# Changing an antibody Fv against a Rap1a domain protein

The target is a Rap1a immunity protein domain-containing protein from Rhodopseudomonas palustris.

Target sequence: MELIVTTNREILMRLYIALSLLGVFNFANPVLAGSEFTGNELLVACNSSDEMVKLVCRKYIAGIAQGMRIGISIAGKNGDCLPDQATETQLTRIAVKFMTEAPEHLHYPAAPIVALGLRSVFKCPTQ

Starting Fv, numbered sequentially along each chain: VH: EVQLVESGGGLVKPGGSLKLSCAASGFTFSDYSMSWVRQTPEKRLELVAHIRRGGSKTYYPDTVKGRFTISRDNAKNTLYLQMSSLKSEDTAMYYCTRVKQYSGTFDYWGQGTTLTVSS VL: DIVMTQSHKFMSTSVGDRVSITCKASQDLDYDLAWYQQRPGQSPKLLIYSATDRDTGVPDRFTGSGSGTDFTFTISSVQAEDLAVYYCQQTFEFPPTFGGGTKLEIK

Predicted structure:
């Protein structure tokens, strides 16, 4: 019973962070999500042998991709630059390659770094 | 609830043509890529066509390229498959499918419509 | 095209047993692998995507594991309604391709 309650709080916190990154990152600066999570921390997670940590990496990157899609749509752009068939794993490989090849920026927040990597490959409109 | 309802299947002679339709409801149709997947009498599954959300990009495996055309009408929430130069190996159950975002998978399938190509 | 091989076309089991179904890819897929269930007379249903992730509403007894070329789908405690054909599908490149299916029979 105690474990179930603790796990639910952790799940809710993770969902809150994911929702903030998916919907609010481009318009707000949530303290839990934006100020402390760096490209270095994300790259370590993506290269982890732990399946749960790898899952967090994939879901984080997928969330950034979804936020980009929404932002392009709100801006009224022709926004089919990120194909639906690009899997979370493919998006993760693109982001990991970008972060690996440009380590000089990894001390900055992870979300802008991931977005830049995805935009450069899929040539999404700037805004 | 998400629903996909195929129609237009039937019996056709080799070399013939047929157009399948799929009525979609319960979700924002224009937000999803769509596909047609067929199941042969031997129960093998094969993608036959894929179309992106905007309708401008379409993809086909070599087995049907040049013979099949996928299209969509986002105003009518309808997916289509125009088939021509039909062969006996095109005999199958044809499923309308929705592509799950960022997975390359098919998270909803219709009931299917049967195409039989027979002399 | 990527060839997906399910080496067992049929498997027999009993309610309550643990069963594992394997799928081998002709090339490295990373995690780009899905599992589907098709019950008799029904359309396929997505169970697992990205090798390990359950789709919404899929019971916890269904798990996926593996990466690269060797993948496993496990039912931890088989139920009578799990009588079905199970297909793997690669999502690594176009065209997506399916395994030949493994029919699970309940004794």
């Amino acid at each position: 019973m105690e474990l179930i309650v603790t796990t639910n709080r952790e799940i809710l916190m993770r969902l809150y962070i994911a929702l903030s990154l998916l919907g609010v990152f481009n318009f707000a600066n949530p303290v839990l999500a934006g100020s402390e999570f760096t490209g270095n921390e994300l790259l370590v997670a993506c290269n982890s042998s732990d399946e749960m940590v790898k899952l967090v990496c994939r879901k984080y990157i997928a969330g950034i991709a979804q936020g980009m899609r929404i932002g392009i749509s709100i801006a009224g752009k022709n926004g089919d630059c990120l194909p639906d068939q690009a899997t979370e794993t493919q998006l993760t490989r693109i982001a990991v390659k970008f972060m690996t090849e440009a380590p000089e920026h990894l001390h900055y927040p992870a979300a802008p770094i991931v977005a830049l990597g995805l935009r450069s490959v899929f040539k999404c409109p700037t805004q | 609830e998400v629903q996909l309802v195929e129609s237009g299947g039937g019996l056709v002679k080799p070399g013939g043509s047929l157009k399948l339709s799929c009525a979609a409801s319960g979700f924002t149709f224009s937000d999803y890529s769509m596909s047609w997947v067929r199941q042969t009498p031997e129960k093998r599954l094969e993608l036959v066509a894929h179309i992106r959300r905007g309708g401008s990009k379409t993809y086909y495996p070599d087995t049907v390229k040049g013979r099949f055309t996928i299209s969509r009408d986002n105003a009518k929430n309808t997916l289509y498959l125009q088939m021509s130069s039909l062969k006996s190996e095109d005999t199958a159950m044809y499923y309308c499918t929705r592509v799950k975002q960022y997975s390359g998978t098919f998270d909803y399938w219709g009931q299917g419509t049967t195409l039989t190509v027979s002399s | 095209d990527i060839v997906m091989t399910q080496s067992h076309k049929f498997m027999s089991t009993s309610v309550g047993d643990r069963v594992s179904i394997t799928c081998k890819a002709s090339q490295d897929l990373d995690y780009d692998l899905a599992w589907y269930q098709q019950r008799p007379g029904q359309s396929p249903k997505l169970l697992i995507y990205s090798a390990t992730d359950r789709d919404t509403g899929v019971p916890d007894r269904f798990t996926g594991s593996g990466s690269g070329t060797d993948f496993t789908f496990t039912i931890s405690s088989v139920q009578a309604e799990d009588l079905a054909v199970y297909y793997c599908q690669q999502t690594f490149e176009f065209p997506p391709t399916f395994g030949g299916g493994t029919k699970l029979e309940i004794k």

All structures and binding outcomes here are predicted, and none has been measured.

1. Changing heavy glutamine 101 to aspartate, heavy glycine 104 to histidine and light phenylalanine 92 to glutamate is disfavored by the calculation. Heavy Gln101 originally rests against target Arg69, while the other two residues only graze the target. The candidate cannot be placed reliably, so its contacts offer no explanation. The starting design remains the current lead.

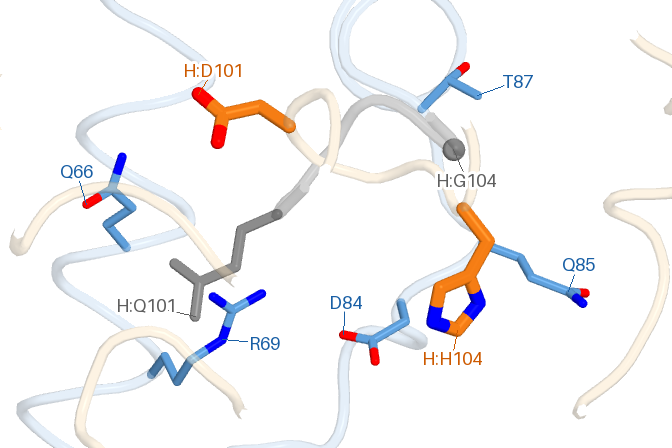
Heavy glutamine 101 to aspartate and glycine 104 to histidine near target Arg69 and Asp84, with old side chains gray, new ones orange and target residues blue. The close-ups each come from a single predicted structure, whose polar contacts are dashed; a bond that most other predictions lack is treated as absent in the text.

2. Heavy tyrosine 102 to glutamate, with light aspartate 32 to glutamine, is predicted to weaken binding greatly. In the current lead, heavy Tyr102 nestles against target Ala65, Gln66, Asp84 and Leu91, and light Asp32 hydrogen-bonds to target Thr87 and Thr89. No dependable complex emerges. A carboxylate probably suits the tyrosine's partly nonpolar site poorly, though either change could be responsible.

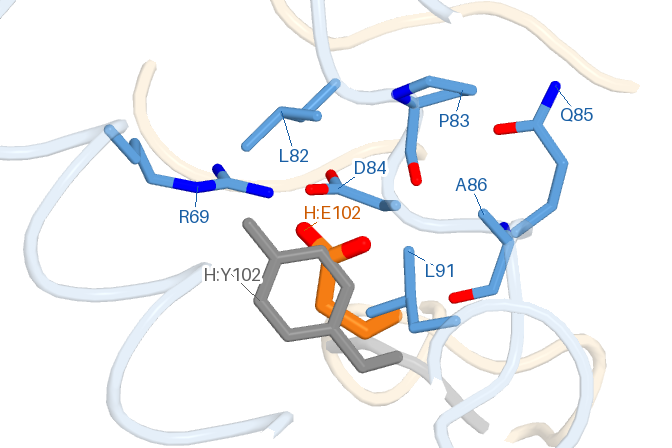
Heavy tyrosine 102 to glutamate, with target Arg69, Asp84 and Leu91.

3. Heavy glycine 104 to isoleucine, light tyrosine 31 to phenylalanine and light aspartate 32 to asparagine are together computed to be highly unfavorable. They add bulk near target Gln85, remove a hydroxyl that bonds to target Glu51, and neutralize the partner of target Thr87 and Thr89. With the binding mode uncertain, any of these could matter.

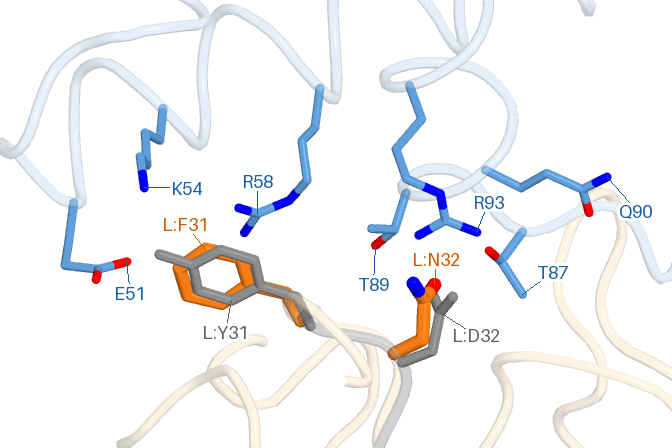
Light tyrosine 31 to phenylalanine and aspartate 32 to asparagine, with target Glu51, Thr87 and Thr89.

4. Pairing heavy arginine 52 to proline with light serine 50 to asparagine is strongly disfavored by the calculation. Heavy Arg52 holds target Asp80 through a salt bridge and a hydrogen bond to its backbone, whereas light Ser50 makes little contact. Proline can supply neither bond and may distort the loop, a plausible reason that no convincing complex is found.

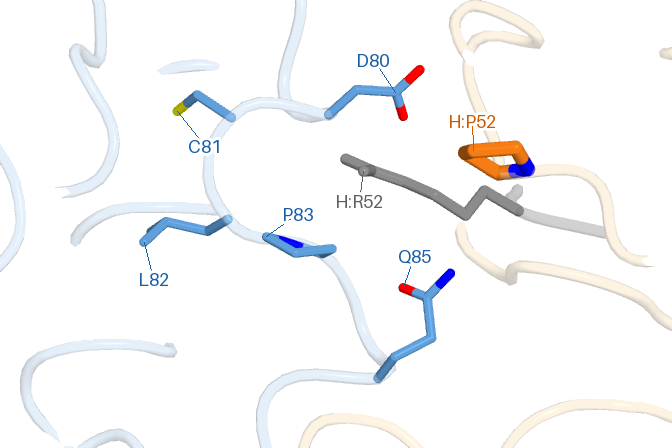
Heavy arginine 52 to proline, with target Asp80 and Pro83.

5. Changing heavy histidine 50 to asparagine, light leucine 29 to methionine and light phenylalanine 92 to tryptophan leaves predicted binding about the same. Heavy Asn50 preserves the hydrogen bond to target Gln85, and light position 29 still has no lasting contact. Light Trp92 leans on target Arg93 without evident net benefit. These changes are not kept.

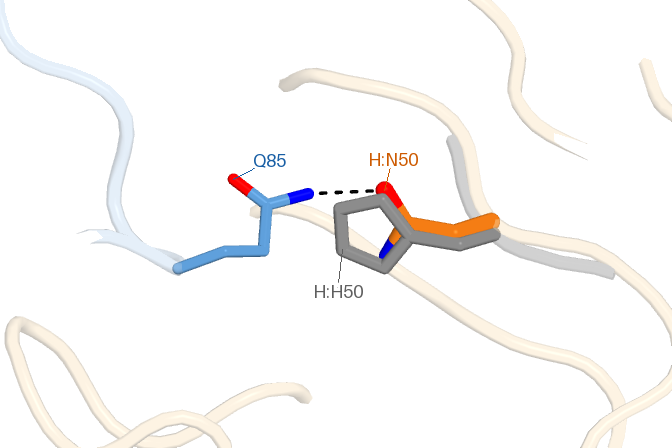
Heavy histidine 50 to asparagine, with target Gln85.

6. With light aspartate 32 to glutamate and light tyrosine 49 to arginine, binding is predicted to weaken sharply. Glutamate keeps the charge but may be too long for the bonds to target Thr87 and Thr89. The framework arginine brings positive charge to a position near target Lys59 and Glu88. The candidate's placement is too uncertain to test either idea.

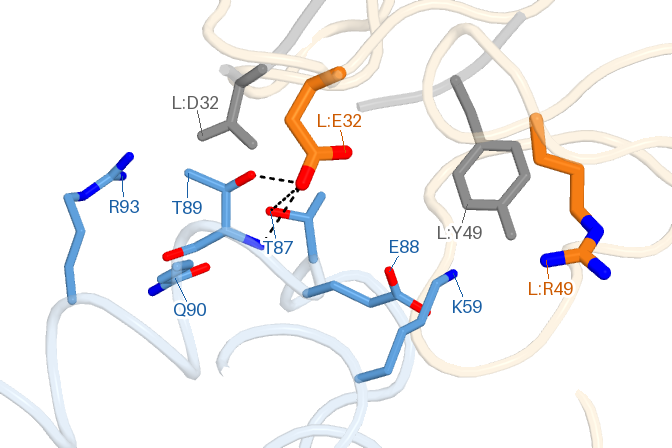
Light aspartate 32 to glutamate and tyrosine 49 to arginine, with target Lys59, Thr87 and Thr89.

7. Heavy tyrosine 102 to threonine plus light tyrosine 31 to aspartate is computed to be very unfavorable. The Fv finds no clear position on the target. Threonine probably cannot fill the ring's space beside target Ala65 and Leu91, and aspartate may repel target Glu51, formerly a hydrogen-bond partner.

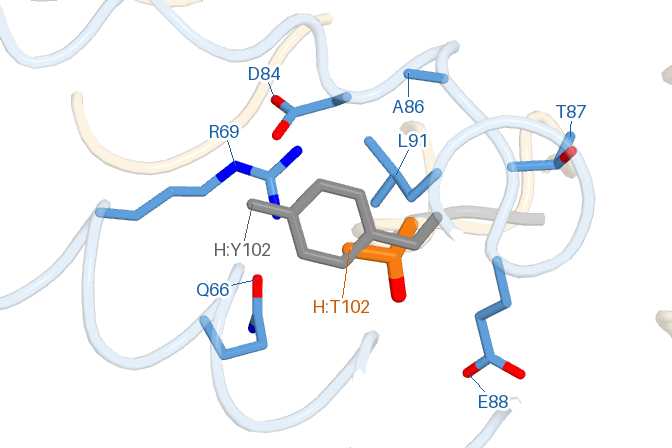
Heavy tyrosine 102 to threonine, with target Gln66, Asp84 and Leu91.

8. The candidate carrying heavy lysine 100 to glutamate, light threonine 52 to serine and light aspartate 53 to lysine is heavily disfavored by the calculation. Heavy Lys100 lies near target Asp84, and light Asp53 forms a salt bridge with target Lys59. Both charge reversals could create repulsion, although no reliable structure confirms this.

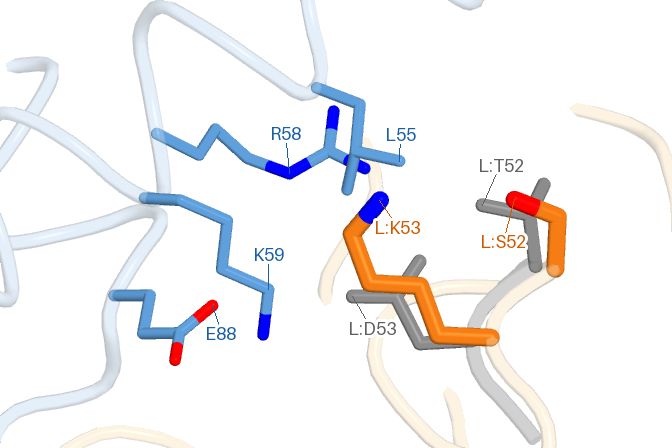
Light aspartate 53 to lysine and threonine 52 to serine, with target Arg58, Lys59 and Glu88.

9. Light aspartate 53 to threonine, with light threonine 91 to serine, is predicted to strengthen binding. Light Asp53 pairs with target Lys59 but also sits close to the negative target Glu88. Threonine hydrogen-bonds to and rests against the lysine, plausibly keeping the partnership without the repulsion. Light position 91 still only brushes target Thr87, while light Tyr31 gains contact with target Thr89. Both changes enter the current lead.

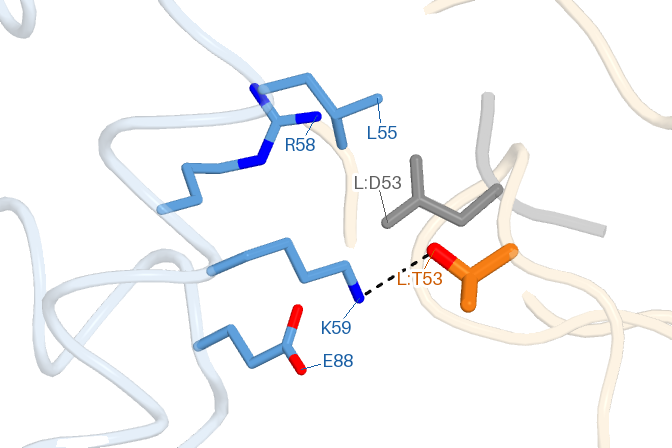
Light aspartate 53 to threonine, with target Lys59 and Glu88.

10. Changing heavy lysine 100 to arginine, light threonine 53 to serine and light serine 91 back to threonine is computed to be unfavorable. Light Ser53 keeps the hydrogen bond to target Lys59 but loses the packing, suggesting a role for threonine's methyl group. Other losses may contribute: heavy Tyr102 no longer bonds to target Arg69, and light Tyr31 leaves target Thr89.

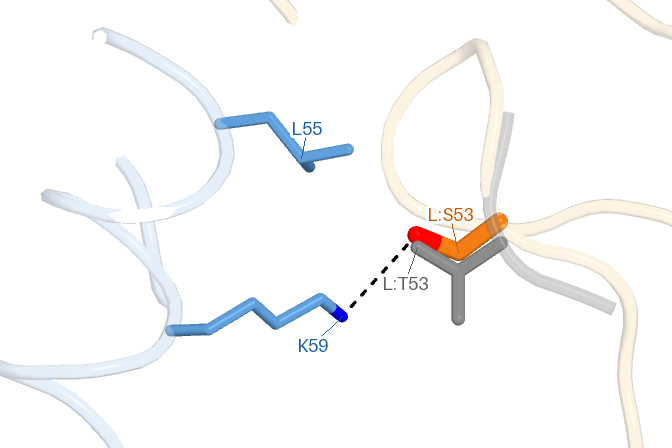
Light threonine 53 to serine, with target Leu55 and Lys59.

11. Heavy tyrosine 32 to serine and heavy histidine 50 to asparagine are together computed to be roughly neutral. Heavy position 32 is peripheral with either residue, and heavy Asn50 again bonds to target Gln85. Some contacts with target Arg69 and Thr89 disappear elsewhere at no apparent net cost. The current lead stays.

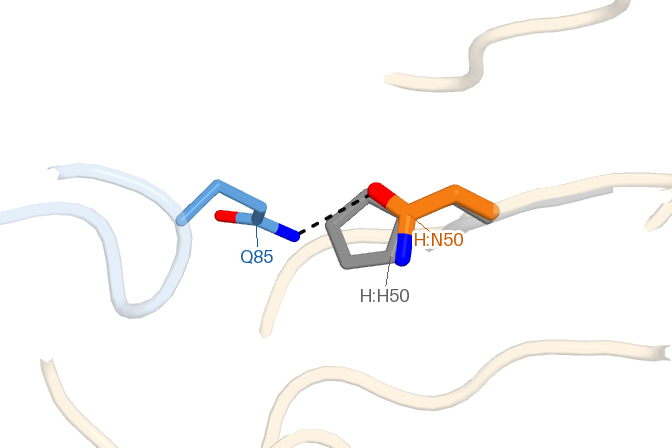
Heavy histidine 50 to asparagine, beside target Gln85.

12. Combining heavy glycine 54 to tyrosine, heavy glycine 104 to arginine and light serine 50 to glycine is predicted to weaken binding. The tyrosine meets target Asn78 and Asp80, and the arginine meets target Gln85. However, light position 50 loses its hydrogen bond to target Glu88, heavy Ser33 loses packing against target Asp84, and heavy Arg52 loses packing against target Asp80 and Pro83. The added bulk may displace more useful contacts.

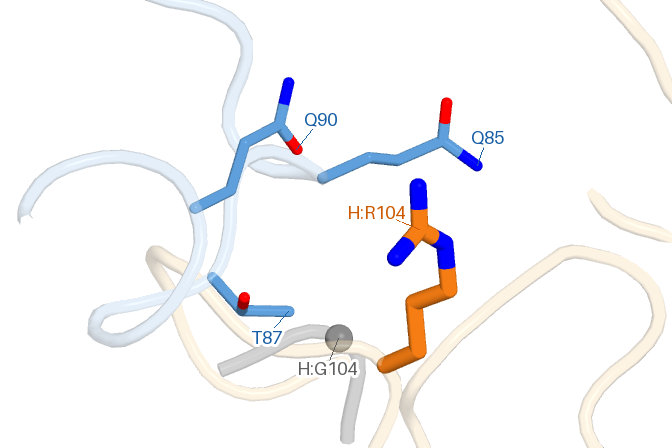
Heavy glycine 104 to arginine, with target Gln85, Thr87 and Gln90.

13. Heavy glutamine 101 to leucine, heavy serine 103 to tyrosine and light leucine 29 to isoleucine are strongly disfavored by the calculation. Leucine cannot reproduce the hydrogen bond from heavy Gln101 to target Gln66, and a ring at heavy position 103 may crowd target Asp84 and Thr87. Both explanations are tentative, since the modelled complex is unreliable.

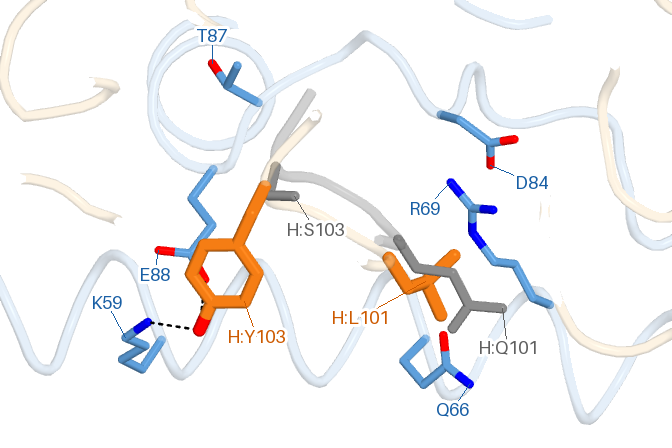
Heavy glutamine 101 to leucine and serine 103 to tyrosine, with target Gln66, Arg69 and Asp84.

14. Changing heavy tyrosine 32 to serine, heavy tyrosine 102 to phenylalanine and light phenylalanine 92 to alanine is favored by the calculation. Heavy Phe102 lies against target Arg69 instead of hydrogen-bonding to it, keeping contact with target Ala65, Gln66, Leu82 and Leu91 and the backbone bonds to target Asp84 and Glu88. The hydroxyl thus appears dispensable. The other changes trim peripheral rings, and heavy Gln101 loses its bond to target Gln66, so the source of the gain is unclear. All three changes join the current lead.

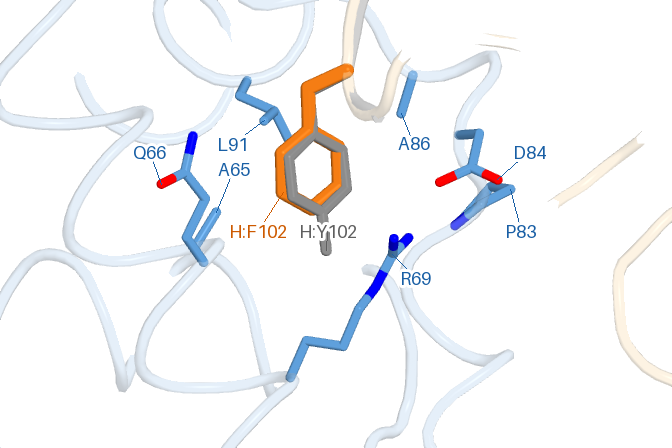
Heavy tyrosine 102 to phenylalanine, with target Ala65, Gln66, Arg69 and Leu91.

15. Light serine 50 to aspartate, with light threonine 53 to tyrosine, is predicted to weaken binding substantially. Light Asp50 gains a salt bridge to target Lys59 but trades a hydrogen bond with target Glu88 for a likely repulsion. Light Tyr53 lies against target Leu55 and Lys59 without threonine's hydrogen bond, and light Tyr31 loses its bond to target Lys54.

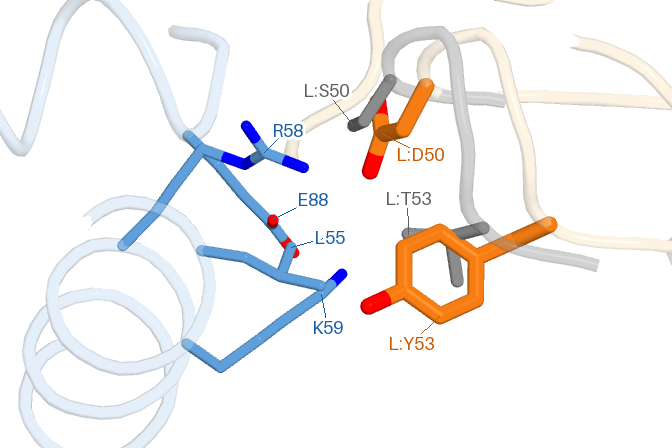
Light threonine 53 to tyrosine and serine 50 to aspartate, with target Leu55, Lys59 and Glu88.

16. Heavy glutamine 101 to histidine, light aspartate 32 to leucine and light threonine 52 to phenylalanine are computed to be highly unfavorable. No trustworthy arrangement results. Leucine's side chain cannot hydrogen-bond to target Thr87 and Thr89, and histidine may not preserve glutamine's bond to target Arg69.

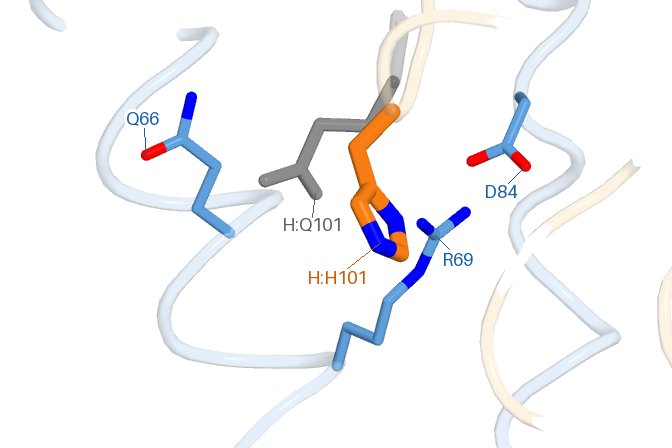
Heavy glutamine 101 to histidine, with target Gln66, Arg69 and Asp84.

The best design is candidate 14, which differs from the start by heavy Ser32 and Phe102 and light Thr53, Ser91 and Ala92. The calculation strongly favors it over the starting Fv, and its interface is predicted with moderate confidence.

Final sequence: VH: EVQLVESGGGLVKPGGSLKLSCAASGFTFSDSSMSWVRQTPEKRLELVAHIRRGGSKTYYPDTVKGRFTISRDNAKNTLYLQMSSLKSEDTAMYYCTRVKQFSGTFDYWGQGTTLTVSS VL: DIVMTQSHKFMSTSVGDRVSITCKASQDLDYDLAWYQQRPGQSPKLLIYSATTRDTGVPDRFTGSGSGTDFTFTISSVQAEDLAVYYCQQSAEFPPTFGGGTKLEIK

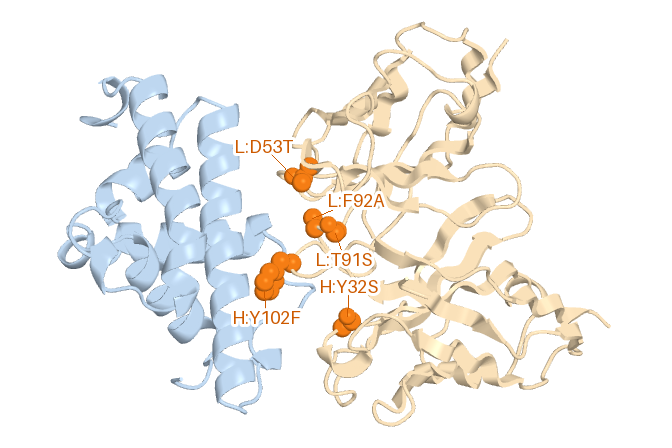
The final complex, with the target pale blue, the binder pale orange and side chains that differ from the start as orange spheres.

The predictions favor an aromatic ring at heavy position 102, lying against target Ala65, Leu82 and Leu91 while its backbone bonds to target Asp84 and Glu88. Polar contacts accompany it: heavy Arg52 with target Asp80, heavy Ser33 with target Asp84, heavy Gln101 with target Arg69, and histidine or asparagine at heavy position 50 with target Gln85.

On the light chain, they favor keeping Asp30 beside target Arg93, Tyr31 beside target Glu51 and Lys54, and Asp32 beside target Thr87 and Thr89. Every candidate replacing light Asp32 fares far worse, though always with other changes present. Small, neutral hydroxyl side chains, light Ser50 and Thr53, appear to suit the mixed charges of target Lys59 and Glu88.

The predictions argue against charge at those two light positions and against bulk at heavy positions 103 and 104. Because the changes come in groups, each preference is an inference rather than an isolated effect.